# Reshaping a minibinder against 8-oxo-dGTP diphosphatase

Our starting design was an 87-residue helical minibinder that lay with its second and third helices against an 8-oxo-dGTP diphosphatase from Bacillota. Every structure and outcome you will meet here was predicted by a model, and none was measured.

The target: MNAAERTVAAVKGVIVNEGKILMVQRSAQDETGAGSWECPGGKIDFGEELEAALVREIREETGITVQVENILYASSFQTDPSRQVVLLTYLCRTQEQDVTLSPEHAHYLWASKEQAKRKMPAAILEDFEKHGVFELREWENE

The starting binder: SESIEEKLRRIAEEGSDNQFYQAMDAQYYALIGEPGFDAAKFESLFNRLDKLLDAGDESLEEEIQALKTELVQIVIDALKAKAAAQQ

Modelled complex:
């Protein structure tokens, strides 16, 4: 084994408010995925519970506090030949719409369903379609 | 095989909005900082496209298509300028 093979866990939130979801755009200086639109979230810390990690990551990245409702789906992918990410994607709610981004993200959008479909990376679009994320009742509010 | 130019034009004419956005994002971040890439014009036209698509108005389709064609042309011109500078 030439490089240490690693599996890391990450959590992401589909954060709903008034029929929209919060999307954030990676900074142009990001060496991986510059300019990509994504749901907020990040890697868990050792010993951290999944939902607590998600609330922490969302707060750090966006300045908002969310209530974690339930898991929507799990997925996995490799970022390189020696690194695998296991991703847990959760439904989250919030009453806070005023976002303050941390430096790793350049822009944010409270995206309609159609905006989300247009802007998200193809792999994420495929996962949302496969797992019924666009069919959630939460898109129908407002 | 299909050239990058042929692929970008096909995506603009026949691709989904997602396919077009992903292609333009990839090219933008690959070309930002290159002397032959008119980033300000690209950004202006892309913002215009985004607003037209947000409107969801079928009567805007000709303007939407024209913007997609113009965005692709900016990218193609920059790619050709970059290739020429490396000769």
């Amino acid at each position: 084994m030439n490089a240490a093979e690693r599996t890391v866990a990450a959590v992401k939130g589909v954060i709903v408010n008034e029929g929209k979801i919060l999307m954030v755009q990676r900074s142009a200086q990001d060496e991986t995925g510059a300019g990509s639109w994504e749901c907020p979230g990040g890697k868990i810390d050792f010993g951290e519970e999944l939902e607590a990690a998600l609330v922490r990551e969302i707060r750090e990245e966006t300045g908002i506090t969310v209530q974690v409702e339930n898991i929507l789906y799990a997925s996995s992918f490799q970022t390189d030949p020696s690194r695998q990410v296991v991703l847990l994607t959760y439904l989250c709610r919030t009453q806070e719409q005023d976002v303050t981004l941390s430096p790793e993200h350049a822009h944010y959008l409270w995206a309609s369903k159609e905006q989300a479909k247009r802007k998200m990376p193809a792999a994420i679009l495929e996962d949302f379609e496969k797992h019924g994320v666009f069919e959630l009742r939460e898109w129908e509010n407002e | 095989s299909e050239s990058i130019e042929e692929k970008l034009r096909r995506i603009a004419e026949e691709g989904s909005d997602n396919q077009f956005y992903q292609a333009m994002d990839a090219q933008y971040y690959a070309l930002i900082g290159e002397p032959g890439f008119d980033a300000a014009k690209f950004e202006s036209l892309f913002n215009r496209l985004d607003k037209l698509l947000d409107a969801g108005d079928e009567s805007l389709e000709e303007e939407i298509q024209a913007l997609k064609t113009e965005l692709v042309q900016i990218v193609i011109d920059a790619l050709k300028a970059k290739a020429a500078a490396q000769q």

On helix 2, the binder's D17 and Y21 rested against target R118, N18 and Q22 hydrogen-bonded to the backbone around target M120, and Y29 covered target A28, A34 and G35. On helix 3, D50 formed salt bridges with target R118 and K119, L53 touched R118, and D54 engaged R118 and Q115. This was our baseline, and each mutant was built on the best design so far.

## Q22N and Y29L

With Q22N and Y29L, predicted affinity weakened sharply. The model could not place this mutant reliably. Q22 had bonded to the backbone of target K119 and M120, and Y29 had covered a patch of small residues. The shorter amide, the missing ring or both could have been responsible.

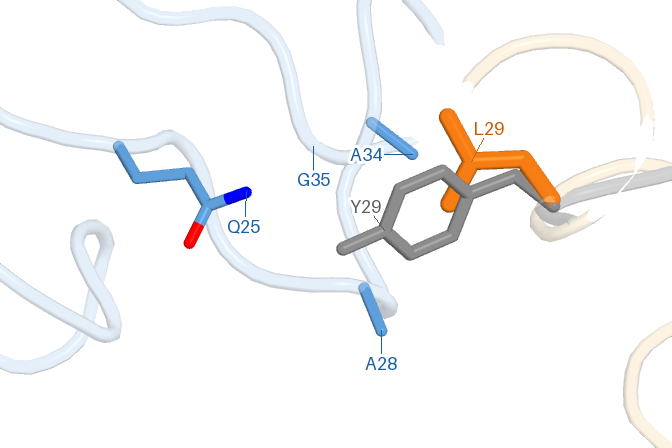
Y29L on the baseline pose near target Q25, A28, A34 and G35, with the old side chain gray, the new orange and the target blue. In every panel, a dashed line is a polar contact in that particular model; the text goes by what most predictions agree on, which may be fewer bonds.

## K51E and T69D

For the K51E and T69D mutant, computed binding strength stayed about the same. Neither position, on helices 3 and 4, held a steady target contact before or after, which probably explains why the added negative charge mattered so little. We kept the baseline.

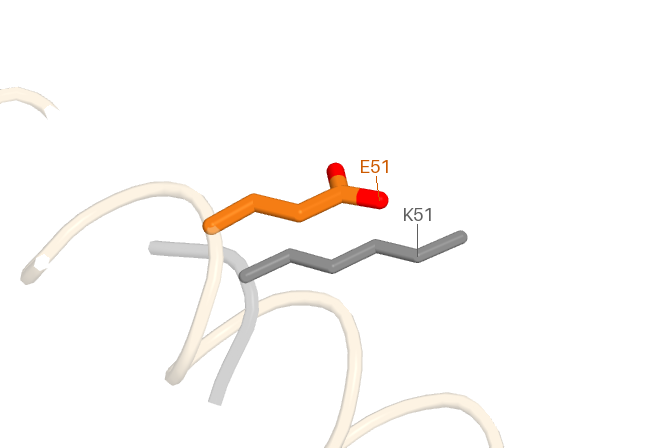
K51E, with no target residue close enough to draw.

## D17E and D50F

Looking at D17E with D50F, the predicted verdict was strongly unfavorable. No dependable pose emerged. Glutamate lengthened a side chain beside target R118, while phenylalanine removed the charge that had paired with R118 and K119, plausibly the greater cost.

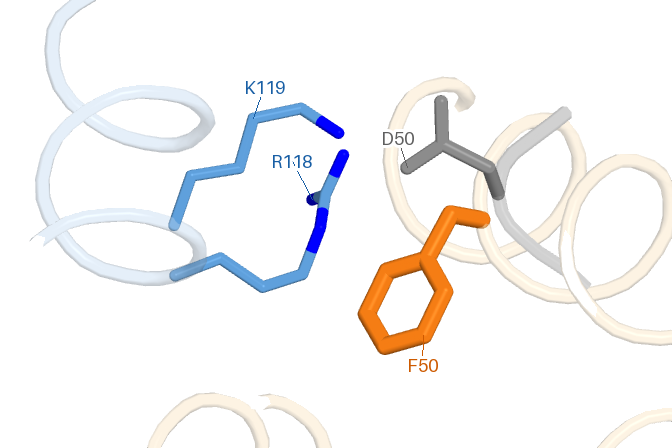
D50F on the baseline pose, with target R118 and K119.

## Q22M and L53M

Q22M with L53M greatly weakened predicted affinity. The binder's placement became uncertain. Methionine could not reproduce Q22's amide bonds to the target backbone, and it replaced the branched L53 beside target R118 with a more flexible chain.

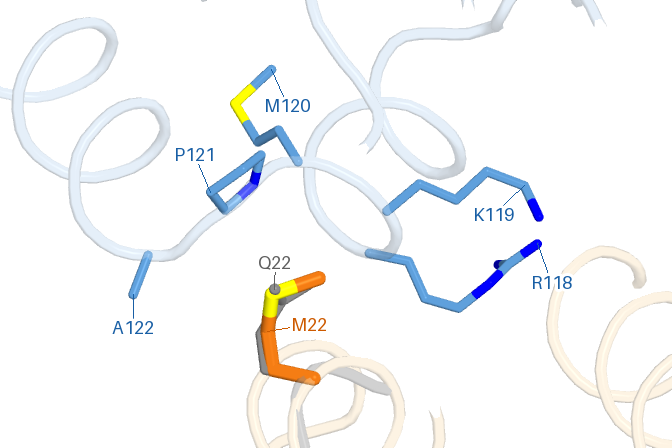
Q22M on the baseline pose, with target R118 through A122.

## Q22V and D54I

For Q22V with D54I, modelled binding strength fell steeply. The model settled on no arrangement. Both changes put branched hydrocarbons where polar groups had served the target's backbone, Q115 and R118, perhaps leaving those partners unsatisfied.

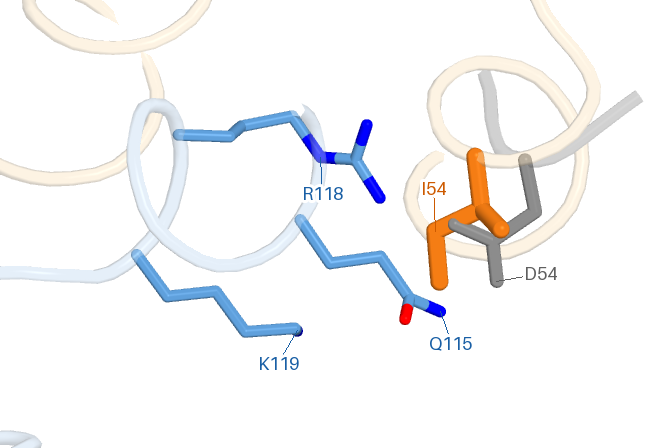
D54I on the baseline pose, with target Q115, R118 and K119.

## D17K and D54W

On D17K with D54W, the computed verdict was heavily unfavorable. There was no trustworthy pose to inspect. Lysine brought positive charge toward target R118, and tryptophan removed an acid that had paired with it, so electrostatics offered a likely explanation.

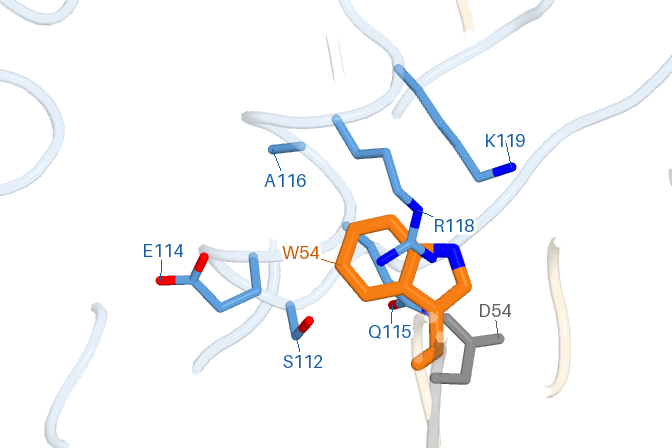
D54W on the baseline pose, with target residues including Q115, R118 and K119.

## Y21W and Y29F

Y21W with Y29F left predicted affinity roughly as it was. W21 still lay against target R118 and K119 but lacked tyrosine's hydrogen bond. F29 kept the old patch and added target Q25. Elsewhere, binder D54 traded its bonds with Q115 and R118 for one to target S112, while binder Q22 and D50 gained hydrogen bonds to R118. Gains and losses apparently balanced, and the baseline stood.

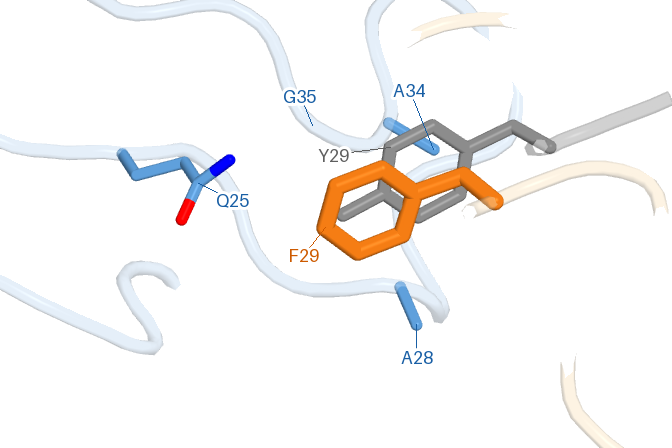
Y29F, with target Q25, A28, A34 and G35.

## D17S and D50S

For D17S with D50S, expected binding strength shrank drastically. The complex could not be modelled with confidence. Small, polar serines were unlikely to clash, which pointed to the loss of negative charge around target R118 and K119.

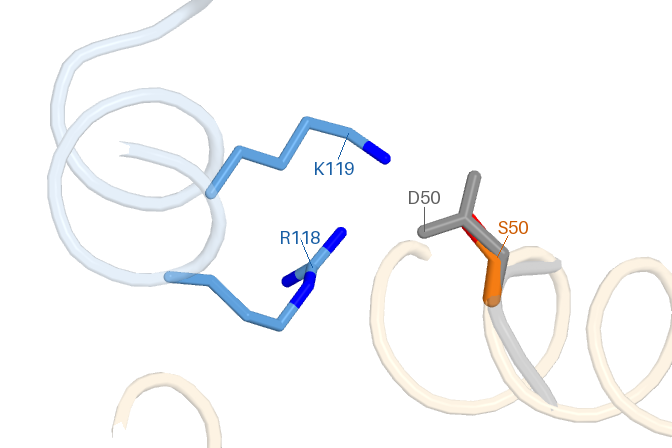
D50S on the baseline pose, with target R118 and K119.

## D25I and K51E

Looking at D25I with K51E, the predicted verdict was favorable. The binder's D25, on helix 2, had only grazed target G35, whereas isoleucine settled against it. Glycine leaves its backbone exposed, and a nonpolar neighbor can cover it without the cost of burying a charge. E51 still made no steady contact, so D25I was the likelier contributor, though it was never tested alone. Both changes entered the baseline.

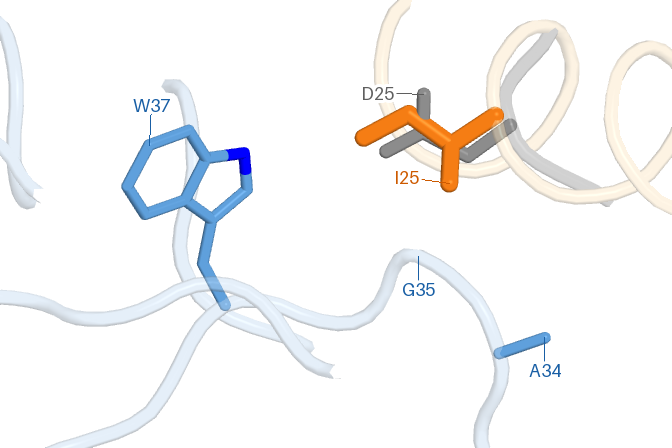
D25I, with target A34, G35 and W37.

## Y21E and D50W

Y21E with D50W severely weakened predicted affinity. No convincing pose remained. The ring against target R118 and K119 was gone, as were D50's salt bridges, and a new acid at position 21 evidently did not compensate.

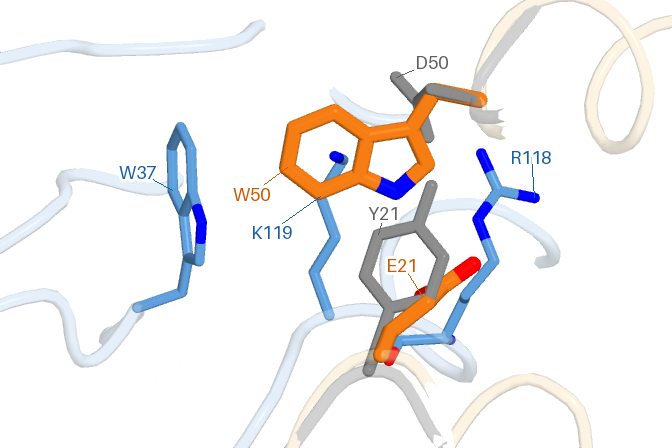
D50W and Y21E on the baseline pose, with target W37, R118 and K119.

## Y21W and D50A

For Y21W with D50A, computed binding strength dropped a long way. The model could not position the binder securely. Tryptophan had been tolerated in an earlier mutant, so suspicion fell on alanine, which cannot form salt bridges with target R118 and K119.

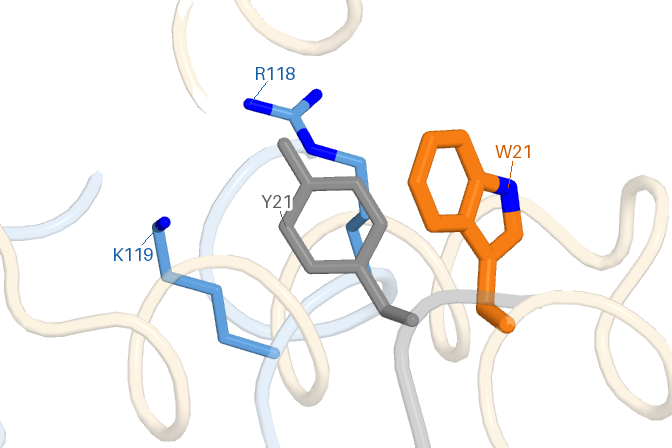
Y21W on the baseline pose, with target R118 and K119.

## Y21V and L53M

On Y21V with L53M, the modelled verdict was unfavorable. M53 touched target R118, as leucine had. V21 also touched R118, but lost the hydrogen bond and the contact with target K119. Valine was probably too short to stand in for a ring.

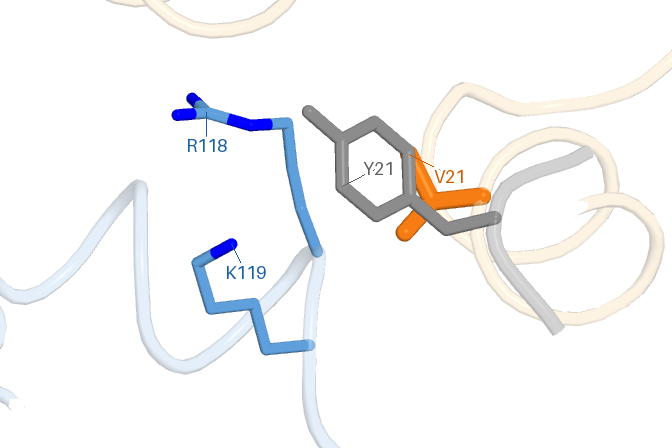
Y21V, with target R118 and K119.

## N18Q and Y29Q

N18Q with Y29Q weakened predicted affinity. N18 had hydrogen-bonded to the backbone of target K117, R118 and M120; the longer Q18 merely leaned on R118 and L125. Q29 left target A28 and G35, touched G33, and bonded to S36 and the A34 backbone. Binder Y21 also gained target W37, and binder Y28 reached A34, but the new contacts apparently could not repay the losses.

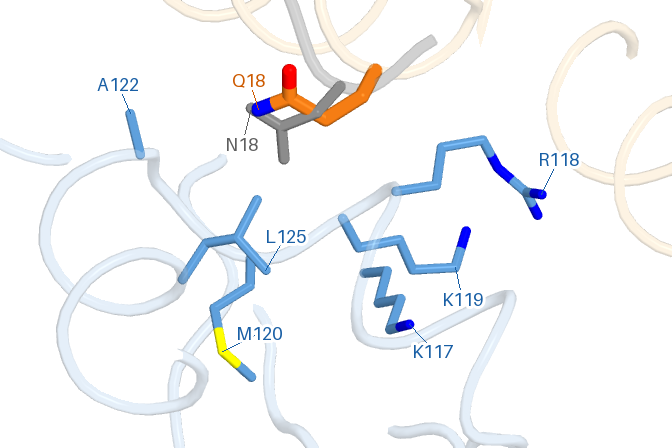
N18Q, with target K117 through M120, A122 and L125.

## N18S and Y29H

For N18S with Y29H, expected binding strength declined dramatically. The pose was left unresolved. Serine probably could not span the target backbone as N18 had, and histidine offered a smaller, more polar ring to target A28, A34 and G35.

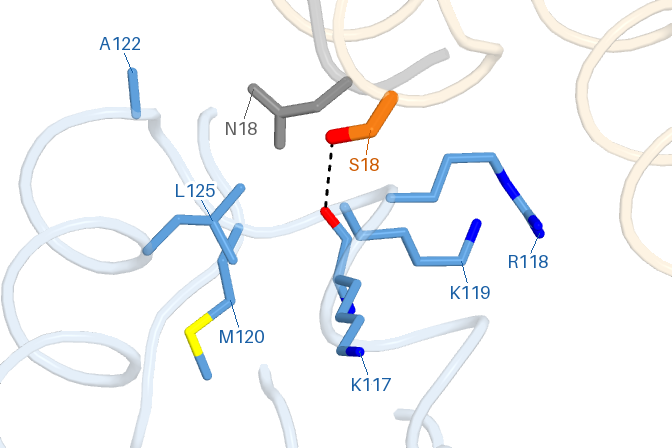
N18S, with target K117 through M120, A122 and L125.

## Q22N and S44T

Looking at Q22N with S44T, the computed verdict was favorable. N22 kept the bond to the backbone of target M120 and gave up the one to K119, while binder Y21 gained packing and a hydrogen bond with target W37. Position 44, on helix 3, had no steady contact either way. The shorter amide may have let helix 2 settle differently, though neither change was isolated. Q22N had fared badly before, but alongside Y29L and on the original baseline. We carried both changes forward.

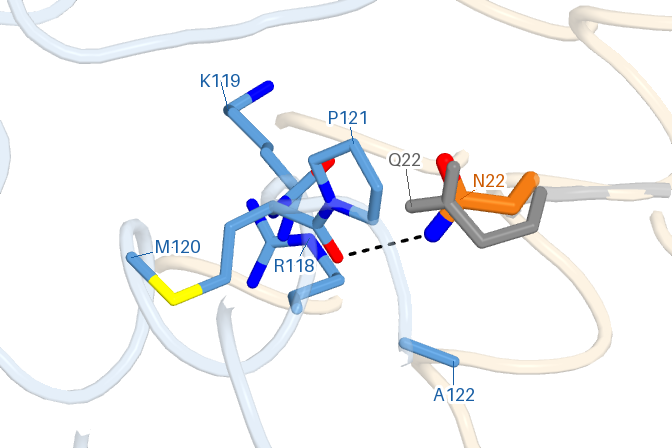
Q22N, with target R118 through A122.

## I25F and L53Y

I25F with L53Y weakened predicted affinity considerably. F25 left target G35 for W37 and K119, and Y53 stayed against R118. Binder Y29 gained target Q25, but binder Y21 lost W37 and N18 lost its packing against R118. The bulkier rings may have displaced their neighbors.

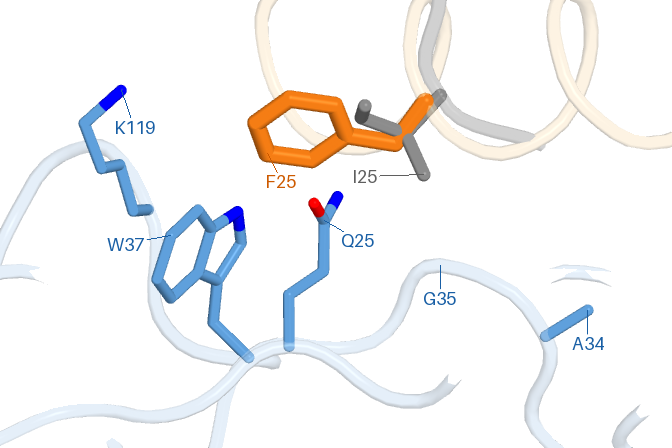
I25F, with target Q25, A34, G35, W37 and K119.

## Y29F and D54N

For Y29F with D54N, modelled binding strength shrank greatly. No reliable complex emerged. F29 had been tolerated earlier, which cast suspicion on neutralizing the acid beside target R118. Yet that earlier mutant had lost D54's salt bridge without harm, so the contacts did not fully explain this result.

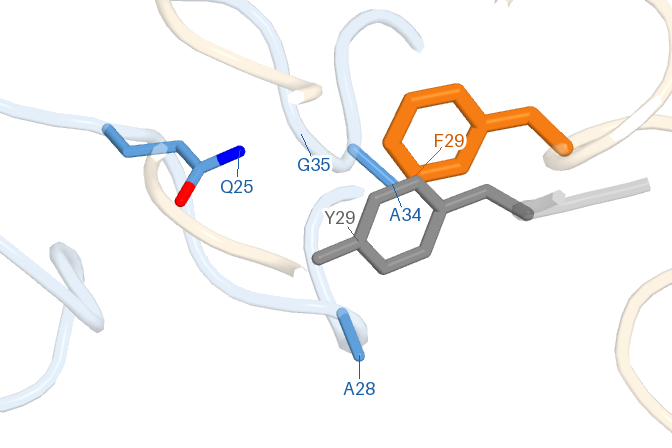
Y29F on the baseline pose, with target Q25, A28, A34 and G35.

## What this target wants

The best design carried Q22N, D25I, S44T and K51E. It had a confidently modelled interface and was predicted to bind far better than the start.

Its sequence: SESIEEKLRRIAEEGSDNQFYNAMIAQYYALIGEPGFDAAKFETLFNRLDELLDAGDESLEEEIQALKTELVQIVIDALKAKAAAQQ

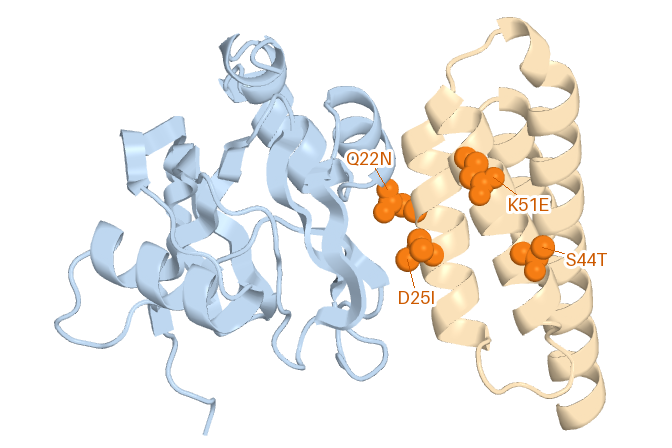
The final complex, target pale blue and binder pale orange, with side chains that differ from the start as orange spheres.

Since changes always came in pairs, what we learned about single positions was inference. The predictions favored acids at binder positions 50 and 54, facing the target's basic R118 and K119 region, with D17 and L53 retained beside R118. On helix 2, they favored asparagines at 18 and 22 to bond with the target backbone, an aromatic ring at 21 against R118 and K119, isoleucine at 25 over G35, and tyrosine at 29 over A28, A34 and G35. Positions 44, 51 and 69, outside the interface, tolerated the changes tried.

The predictions argued against removing those acids, resizing N18, putting hydrophobic side chains at 22, replacing the rings at 21 and 29 with smaller or more polar groups, and crowding 25 and 53 together with aromatics.